The starting design was an antibody Fv modelled against a STAS domain-containing protein from Magnetospirillum, lying across a helix and the neighbouring strand. Every structure and outcome here was computed, and no affinity was measured.

Target: MDGGIVICLTGRVDYAAVGSFTSIIETAQELSPKRLLVDMTQVSGIDSVGFGLMIMLREALPTAQIVLSGAEGVAKRLLGLFDASSLFEIRE

Starting design: VH: EVQLLESGGRLVQPGGSLTLSCAASGFDFFVFEMSWLRQAPGKGLEWVSGISAGGGDTYYAASVKGRFTISRDNSKNTLYLQMNSLTADDTAVYYCAKAIAIEIGGYILYYWGQGTLVTVSS VL: DIQMTQSPSTLSASVGDRVNITCRASQSISNNLAWYQQKPGKAPKFLMYKASNLATGVPSRFSGSGSGTEFTLTISSLQPDDFATYYCQHYNSSPTTFGQGTKVEIK

Co-folded model of the target and the binder:
């Protein structure tokens, strides 16, 4: 496994996370990683707007492997509901 | 535009204490881990301390552990370094840096501030 | 702790020269190595990681190679903006450490 860069999300992934996703996208585009690990262990919830931001990240890095790691509870269930595995690699 | 601005460096006597600040702008501060590094005059770079994005995990070089405390206030976009029991060996320019974690547990220092000079001298 | 040793300590070169800077680790660090550039009075600037992965905006004349214990930073055709001190950094284990630096000076 090639070591990738790690970005952490904290709190709710909803409309308020626009700044976070903008910062993640800018950083990832500057570093040009083959792999981006998004650490979701501190994520408390996701809504449909928040998942839209995750799609924006997917689209901004079309050649990178994007791994969603460590989502628990409600966040994990919502990733399932949104069919996140169709766009991302999901890791416990 | 990413900016990191350190402040608080000054002349301090041995045994003294000092708090450094680093003001961050141009990015979402709480998403990223942060580090302090230092460079003694005419010498190379040394990693000093690191802190997780949420502030819950802190790490220290052996040379400063027990004497220095890293902290962050994500509501103010500010990183801090409290330095106690200072010695001449702590004389350096101190940099804050936006750190990017690598899956194997290491860090790269992607963006650096301008630095602030701490001088510990009798 | 892993020690990082750079050579040479100082290198004199002219614009247009090919420059090689070597970094050696005291034990294997795989490809977990980054390079930084620092000009006098300025903070270090990140150049690349994973030994050879250039950051966006770093000129293509910079390249990196190596794995294990020996690594090289190459500037294929030195430009006036490239006169600086270069540092390698390992991030293979805690604590991260830097080489002592290589100063590239105008000849």
């Amino acid at each position: 496994m090639d070591g990738g860069i790690v970005i952490c999300l904290t709190g709710r992934v909803d409309y308020a996370a626009v700044g976070s996703f903008t910062s993640i996208i800018e950083t990832a585009q500057e570093l040009s990683p083959k792999r981006l690990l998004v650490d979701m262990t501190q994520v408390s919830g996701i809504d449909s707007v928040g998942f839209g931001l995750m799609i924006m990240l997917r689209e901004a890095l079309p050649t990178a492997q994007i791994v969603l790691s460590g989502a628990e509870g409600v966040a994990k269930r919502l990733l399932g509901l949104f069919d996140a595995s169709s766009l991302f690699e999901i890791r416990e | 535009e990413v900016q990191l601005l350190e402040s608080g460096g000054r002349l301090v006597q041995p045994g003294g204490s000092l708090t450094l600040s680093c003001a961050a702008s141009g990015f979402d501060f709480f998403v990223f881990e942060m580090s302090w590094l230092r460079q003694a005059p005419g010498k190379g770079l040394e990693w000093v301390s690191g802190i997780s994005a949420g502030g819950g995990d802190t790490y220290y070089a052996a040379s400063v552990k027990g004497r220095f405390t890293i902290s962050r206030d994500n509501s103010k976009n500010t990183l801090y370094l409290q330095m106690n029991s200072l010695t001449a060996d702590d004389t350096a320019v101190y940099y804050c840096a936006k750190a990017i974690a690598i899956e194997i547990g290491g860090y790269i220092l992607y963006y650096w501030g301008q630095g602030t000079l701490v001088t510990v001298s009798s | 702790d892993i020690q990082m040793t750079q050579s040479p300590s100082t290198l004199s070169a002219s614009v247009g020269d090919r420059v090689n800077i070597t970094c050696r680790a005291s034990q294997s660090i795989s490809n977990n190595l980054a390079w930084y550039q620092q000009k006098p009075g300025k903070a270090p600037k990140f150049l690349m990681y994973k030994a050879s992965n250039l950051a966006t905006g770093v000129p293509s004349r910079f390249s990196g190679s190596g794995s294990g214990t020996e690594f090289t930073l190459t500037i294929s055709s030195l430009q006036p903006d490239d006169f600086a001190t270069y540092y390698c950094q390992h991030y293979n284990s805690s604590p991260t450490t830097f080489g002592q630096g290589t100063k590239v000076e105008i000849k």

Numbering runs sequentially along each chain. Heavy CDR-H1 sat on the target helix from G19 to T27. CDR-H3 paired backbone to backbone with the target strand at G4 and V6, and heavy E103 formed salt bridges with target R35 and R91. Light CDR-L2 and the nearby framework wrapped the helix's end, around target E30 and L31. Each round altered the parent sequence, meaning the best design up to then.

## Round 1

Heavy V31->E replaced a valine resting on target S20 and I24. Heavy I108->Y, heavy Y110->N and light Y49->V altered residues surrounding target L31. The set was predicted to be strongly affinity-reducing and was dropped. No reliable pose emerged. Disturbing so much packing around one leucine may have been responsible, but the changes cannot be separated.

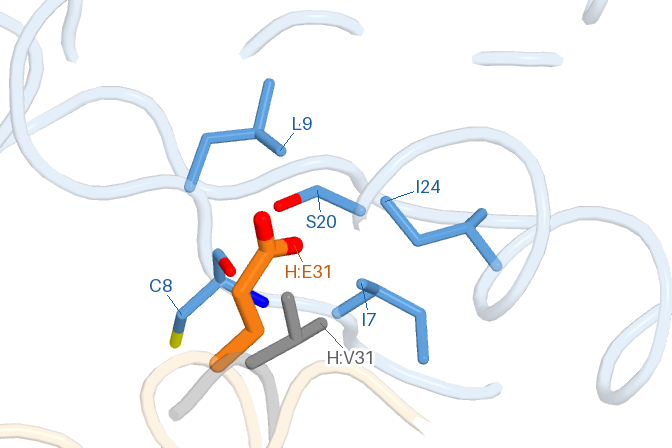
Heavy V31->E overlaid on the parent's pose near target S20 and I24, with the old side chain gray, the new one orange and the target blue. The close-ups each come from a single predicted structure, whose polar contacts are dashed; some don't hold up in repeat predictions, and the text doesn't count them.

## Round 2

Heavy D28->N, F30->Y and V31->T changed residues facing target S20, which D28 hydrogen-bonded, F30 grazed and V31 packed against. Heavy I104->S changed one with no lasting contact. The outcome was a predicted gain in binding, and this became the parent sequence. Heavy N28 lost the bonds to S20, but Y30 supplied one, and T31 kept the packing on target I24. Small or hydroxyl-bearing side chains plausibly suit this serine-rich stretch, though no single change can be credited.

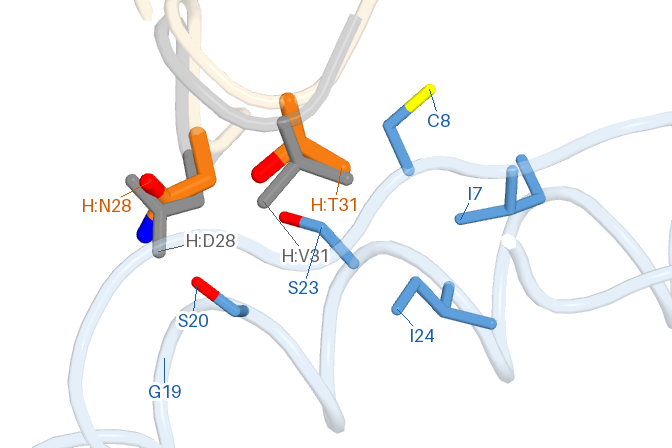
Heavy D28->N and V31->T beside target G19, S20, S23 and I24.

## Round 3

Heavy Y110->A removed a ring that lay against target L31. The verdict was improved predicted binding, and the alanine was kept. It only brushed L31, and light Y49 lost its hydrogen bond to that residue's backbone. The contacts do not explain the gain, although the ring may have crowded the helix's end.

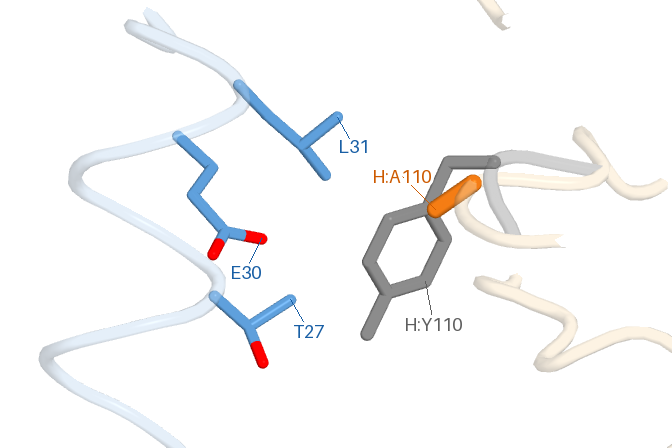
Heavy Y110->A near target T27, E30 and L31.

## Round 4

Heavy N28->V and F32->G changed residues lying along the target helix, on G19 and S20 and on I7, S23 and T27 respectively. Light L54->T changed one grazing target L31 and S32. Predicted affinity worsened, and the parent sequence stayed. Heavy V28 lost the backbone bond to target S23, G32 held nothing, and heavy Y30 and T31 lost their contacts too. Without the phenyl ring, the whole loop may have loosened.

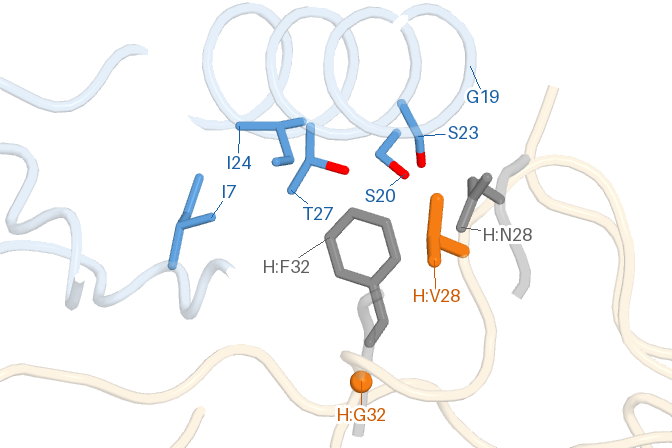
Heavy N28->V and F32->G facing target I7, S20, S23 and T27.

## Round 5

Heavy Y30->E replaced a hydrogen-bond partner of target S20, while heavy G56->D, heavy L109->F and light N92->Y changed residues with no steady contact. The variant showed better predicted binding and was carried forward. None of the new side chains settled on the target, so the contacts offer no explanation. The tyrosine's bond was apparently dispensable.

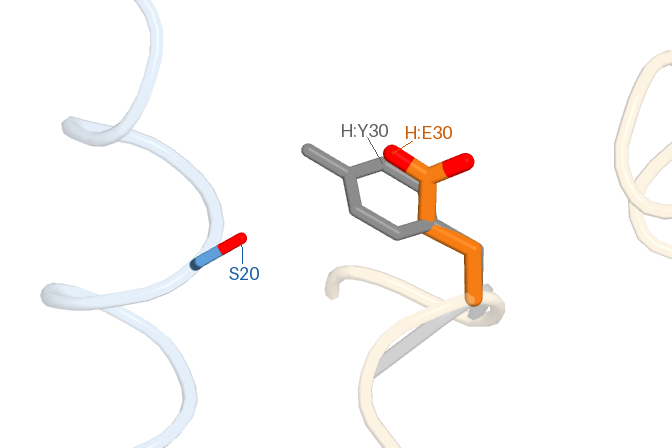
Heavy Y30->E near target S20.

## Round 6

Heavy F32->Y added a hydroxyl to the ring on target S23 and T27. Heavy F27->N, heavy S104->L and light A55->S changed residues that skimmed target S23, G3 and E30 to S32, respectively. The combination was predicted to reduce affinity sharply and was discarded. It could not be placed with confidence, so whether the hydroxyl was at fault remained open.

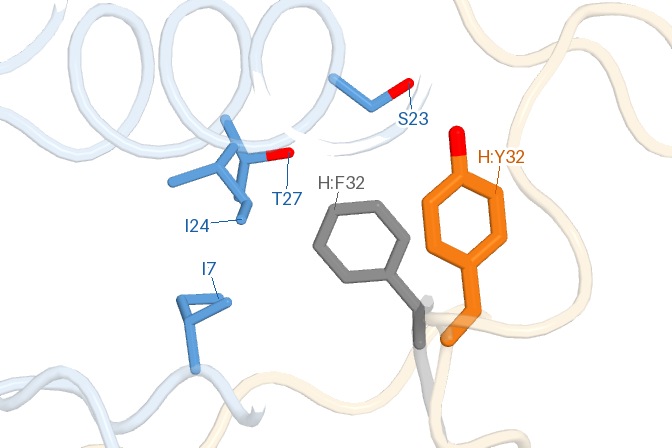
Heavy F32->Y overlaid on the parent's pose near target I7, S23, I24 and T27.

## Round 7

Heavy F32->L changed that same ring, and light Y49->W enlarged a residue on target I5. Light T56->P replaced a threonine hydrogen-bonded to target Q29, E30 and S32. The outcome was a large predicted loss of binding, leaving the parent sequence in place. Light W49 reached further, to target G3, L31 and P33, but heavy L32 hardly met the target and light P56 kept only packing on target E30. Proline has neither a hydroxyl nor a backbone NH, and the extra aromatic surface seemingly could not compensate for the losses.

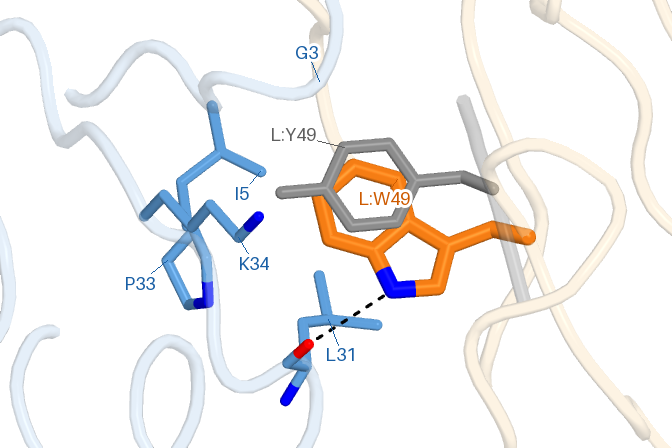
Light Y49->W among target G3, I5, L31 and P33.

## Round 8

Heavy F27->Y altered a residue grazing target S23. Heavy N28->L changed one on target G19, S20 and S23, and heavy T31->Y one on S20 and I24. The verdict was reduced predicted binding, and none was kept. Heavy L28 lacked the backbone bond to S23, while Y31 still bonded to S20 but left I24. The larger side chains may have displaced the loop along the helix.

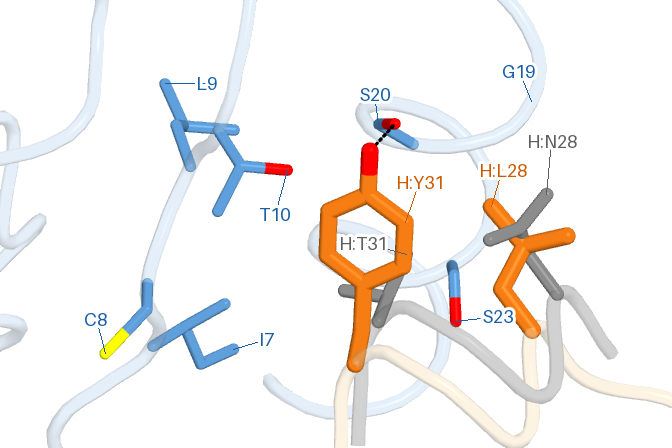
Heavy N28->L and T31->Y beside target G19, S20 and S23.

## Round 9

Heavy F27->W changed the ring near target S23, heavy A101->G a residue paired with target V6, and heavy I108->E one packed on target L31. Light T56->N replaced the threonine at the helix's end. Predicted affinity fell steeply, and the set was dropped. There was no trustworthy pose to inspect. A charge against leucine and a more flexible pairing strand are both plausible costs.

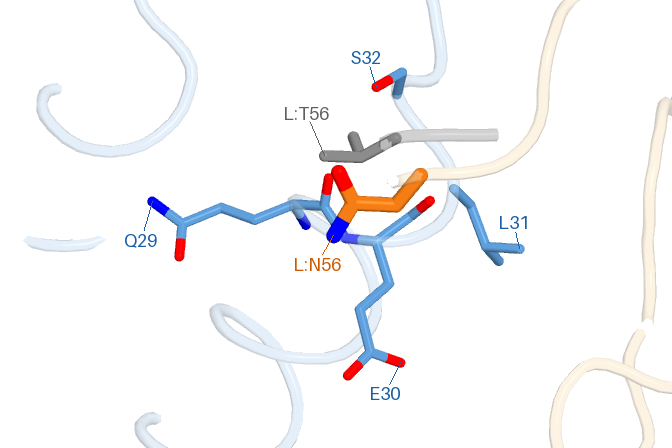
Light T56->N overlaid on the parent's pose near target Q29, E30, L31 and S32.

## Round 10

Heavy I100->N changed an isoleucine wedged among target I5, T27 and L31. The variant showed much poorer predicted binding and was rejected. Asparagine reached only L31, and heavy I102 also came off target I5. This largely hydrophobic site between strand and helix probably offers an amide little in return for shedding its water.

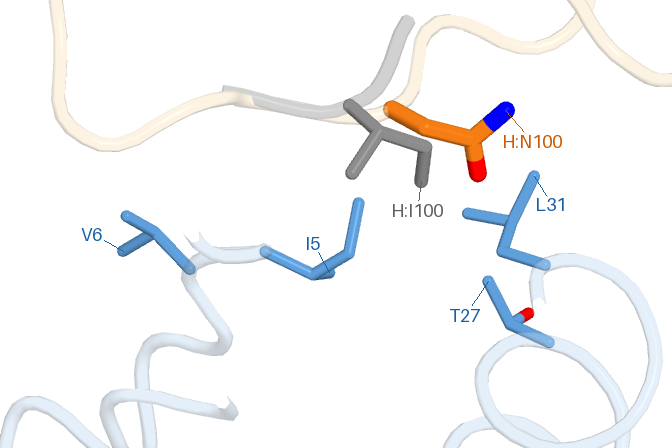
Heavy I100->N among target I5, T27 and L31.

## Round 11

Heavy A101->F and E103->Y changed the residues paired with the target strand, the glutamate also bridging to target R35 and R91. Heavy A110->N altered a residue skimming target L31, and light T56->K the threonine bonded to target Q29, E30 and S32. The set was predicted to be affinity-reducing and was not kept. Both new rings packed on target V6 and the strand pairing survived, but the salt bridges vanished, as did the light-chain threonine's bonds to Q29 and S32. The lost polar contacts likely outweighed the added packing.

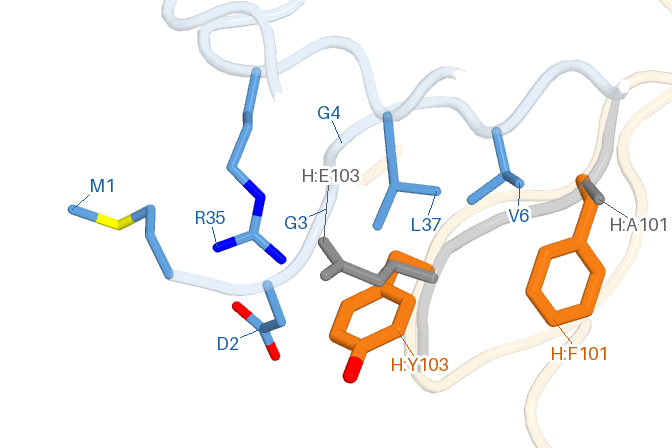
Heavy E103->Y and A101->F near target G4, V6, R35 and L37.

## Round 12

Light Y49->E replaced the ring on target I5, light N53->R a residue bonded to the backbone of target L31 and S32, and heavy F27->L one grazing target S23. The outcome was a severe predicted loss of binding, so the parent sequence stood. The model gave no dependable pose. A carboxylate by I5, or an arginine near target K34 and R35, could each have been unfavorable.

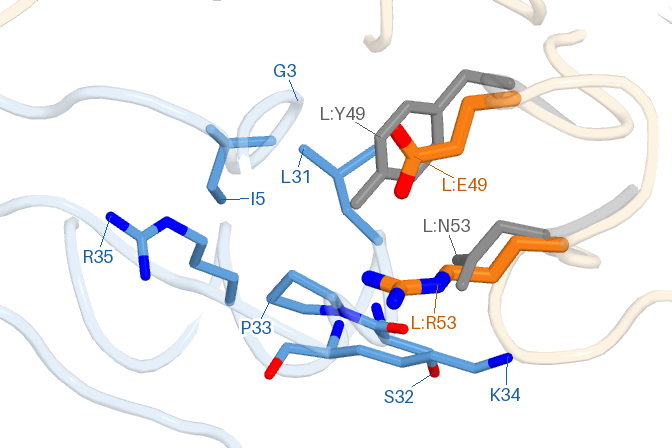
Light N53->R and Y49->E overlaid on the parent's pose near target I5, L31, S32 and K34.

## Round 13

Heavy F32->L, on target S23 and T27, came with light L54->I, A55->S and T56->P at the helix's end, where only the threonine had been firmly engaged. The verdict was greatly reduced predicted binding, and all were discarded. Light S55 gained a bond to the backbone of target E30, but P56 made none, and heavy L32 and T31 lost their hold. As in round 7, weakening both ends of the helix contact together probably did the damage.

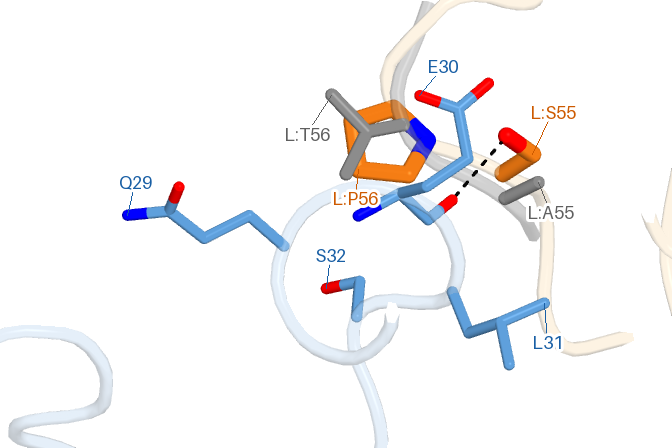
Light T56->P and A55->S beside target Q29, E30, L31 and S32.

## Round 14

Heavy E103->N neutralized the residue that bridged to target R35 and R91 and packed on L37. Predicted affinity worsened greatly, and the glutamate stayed. Asparagine preserved the backbone pairing with target G4 and found the backbone of M1, but left both arginines. Hydrogen bonding alone seemed a poor substitute for charge here.

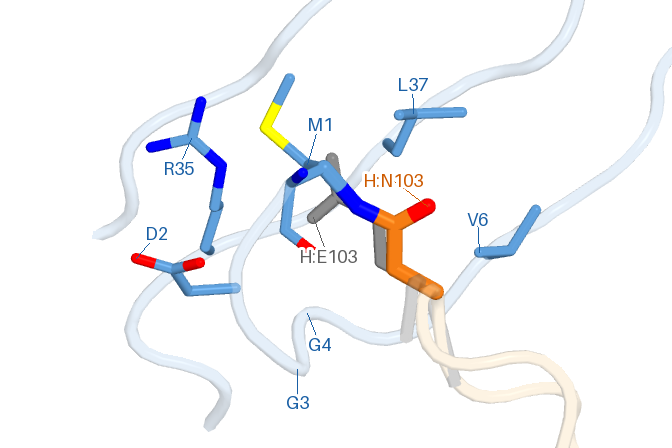
Heavy E103->N near target M1, G4, R35 and L37.

## Round 15

Heavy N28->H changed the residue over target G19 and S20, heavy K98->Q a lysine bonded to target T27, and light K50->Y one bonded to the backbone of target D2. The variant showed better predicted binding and became the parent sequence. Histidine preserved the asparagine's contacts, while glutamine nearly let go of T27. Light Y50 spread over target D2, G3 and G4, bonding to the G4 backbone, and light Y49 regained target L31, although heavy I102 lost its packing. Glycines leave backbone exposed for a flat ring to cover, which may explain the gain, but the tyrosine was not tested alone.

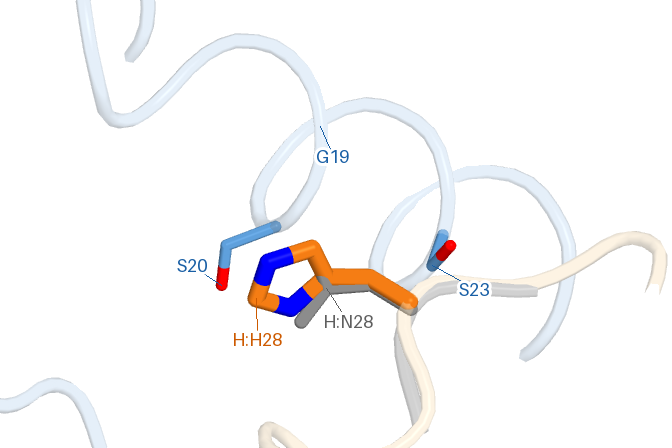
Heavy N28->H beside target G19, S20 and S23.

## Round 16

Heavy F32->L was tried by itself, replacing the ring on target S23 and T27. It was predicted to be affinity-reducing and was dropped. Leucine only grazed T27, and a new bond from heavy Y111 to target E30 did not make up the difference. The site appeared to need the ring's reach and flat face as well as its hydrophobicity.

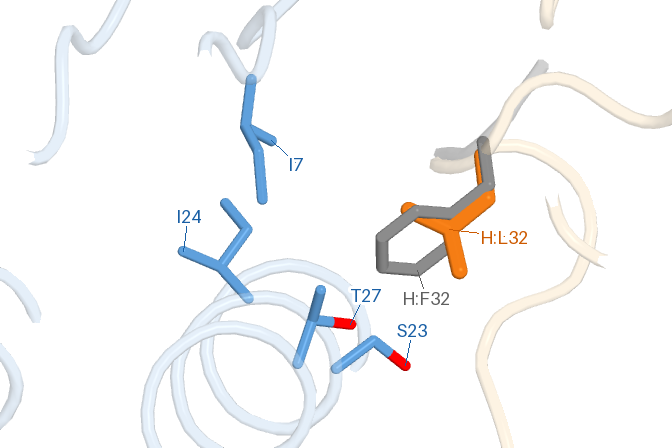
Heavy F32->L facing target S23, I24 and T27.

## Round 17

Heavy A101->P altered the backbone partner of target V6. Heavy F27->T changed a residue grazing target S23, and heavy A110->Q and light A55->L changed ones grazing target L31. The outcome was no real change in predicted binding, so the parent sequence was retained. Proline kept the pairing, presumably through its carbonyl, and packed on V6. Heavy Q110 bonded to target E30, and light L55 packed on target E30 and L31. These positions seemed tolerant, unless gains and losses cancelled.

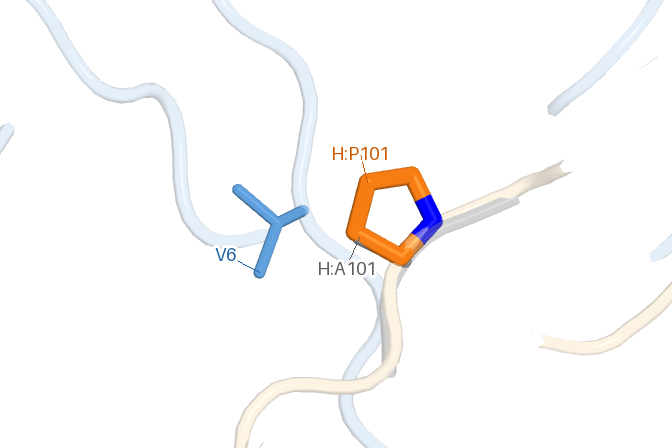
Heavy A101->P against target V6.

## Round 18

Heavy E103->D shortened the acid that reached target R35, L37 and R91. The verdict was essentially unchanged predicted binding, and the glutamate was retained. Aspartate kept the pairing with target G4 and the bridge to R35 while losing L37 and R91. Set beside the asparagine and tyrosine variants, this suggested that the charge at R35 mattered more than length.

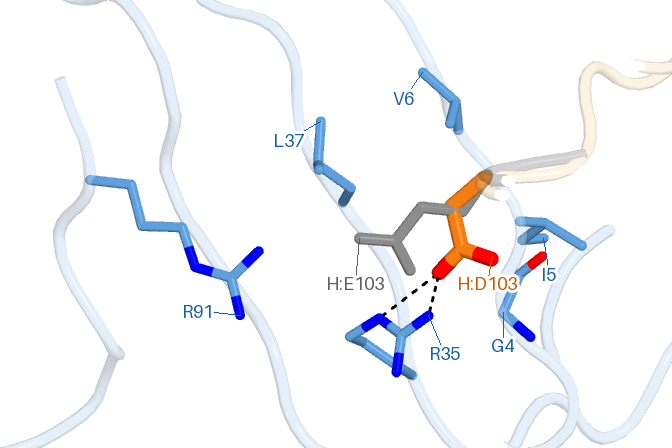
Heavy E103->D near target G4, R35, L37 and R91.

## What the predictions favor

The best design came from round 15 and carried the changes of rounds 2, 3 and 5 as well. It was predicted to bind far better than the start, with a confidently modelled interface.

Final design: VH: EVQLLESGGRLVQPGGSLTLSCAASGFHFETFEMSWLRQAPGKGLEWVSGISAGGDDTYYAASVKGRFTISRDNSKNTLYLQMNSLTADDTAVYYCAQAIAIESGGYIFAYWGQGTLVTVSS VL: DIQMTQSPSTLSASVGDRVNITCRASQSISNNLAWYQQKPGKAPKFLMYYASNLATGVPSRFSGSGSGTEFTLTISSLQPDDFATYYCQHYYSSPTTFGQGTKVEIK

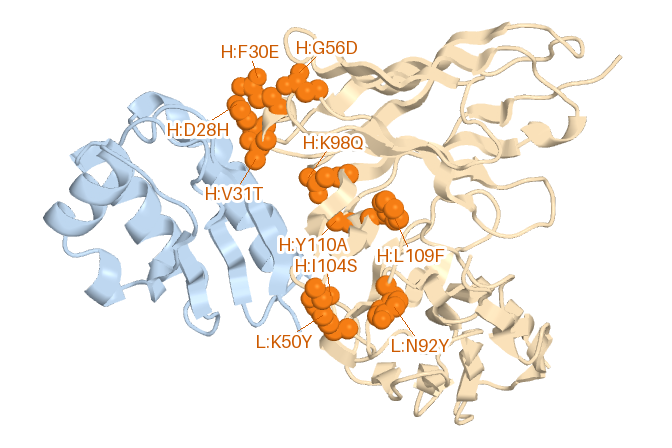
The final complex, with the target pale blue, the binder pale orange and side chains that differ from the start as orange spheres.

Single changes gave the clearest guidance. The predictions favor a hydrophobic side chain such as isoleucine at heavy 100, between target I5, T27 and L31, and phenylalanine at heavy 32, against target S23 and T27. They favor an acid of either length at heavy 103, facing target R35, and alanine over tyrosine at heavy 110.

The evidence from combined changes is less certain. It favors keeping the CDR-H3 backbone paired with target G4 and V6, with heavy H28 and T31 on the helix and light Y50 over the target's N-terminal glycines. Heavy I108 and light F46 and Y49 supplied a nonpolar surround for target L31, while light T56 hydrogen-bonded to the helix's end.

The things to avoid are polar or charged residues against target I5 and L31, a smaller residue at heavy 32, a neutral one at heavy 103 and, probably, proline at light 56. Added contacts elsewhere did not rescue predicted binding once these anchors were lost.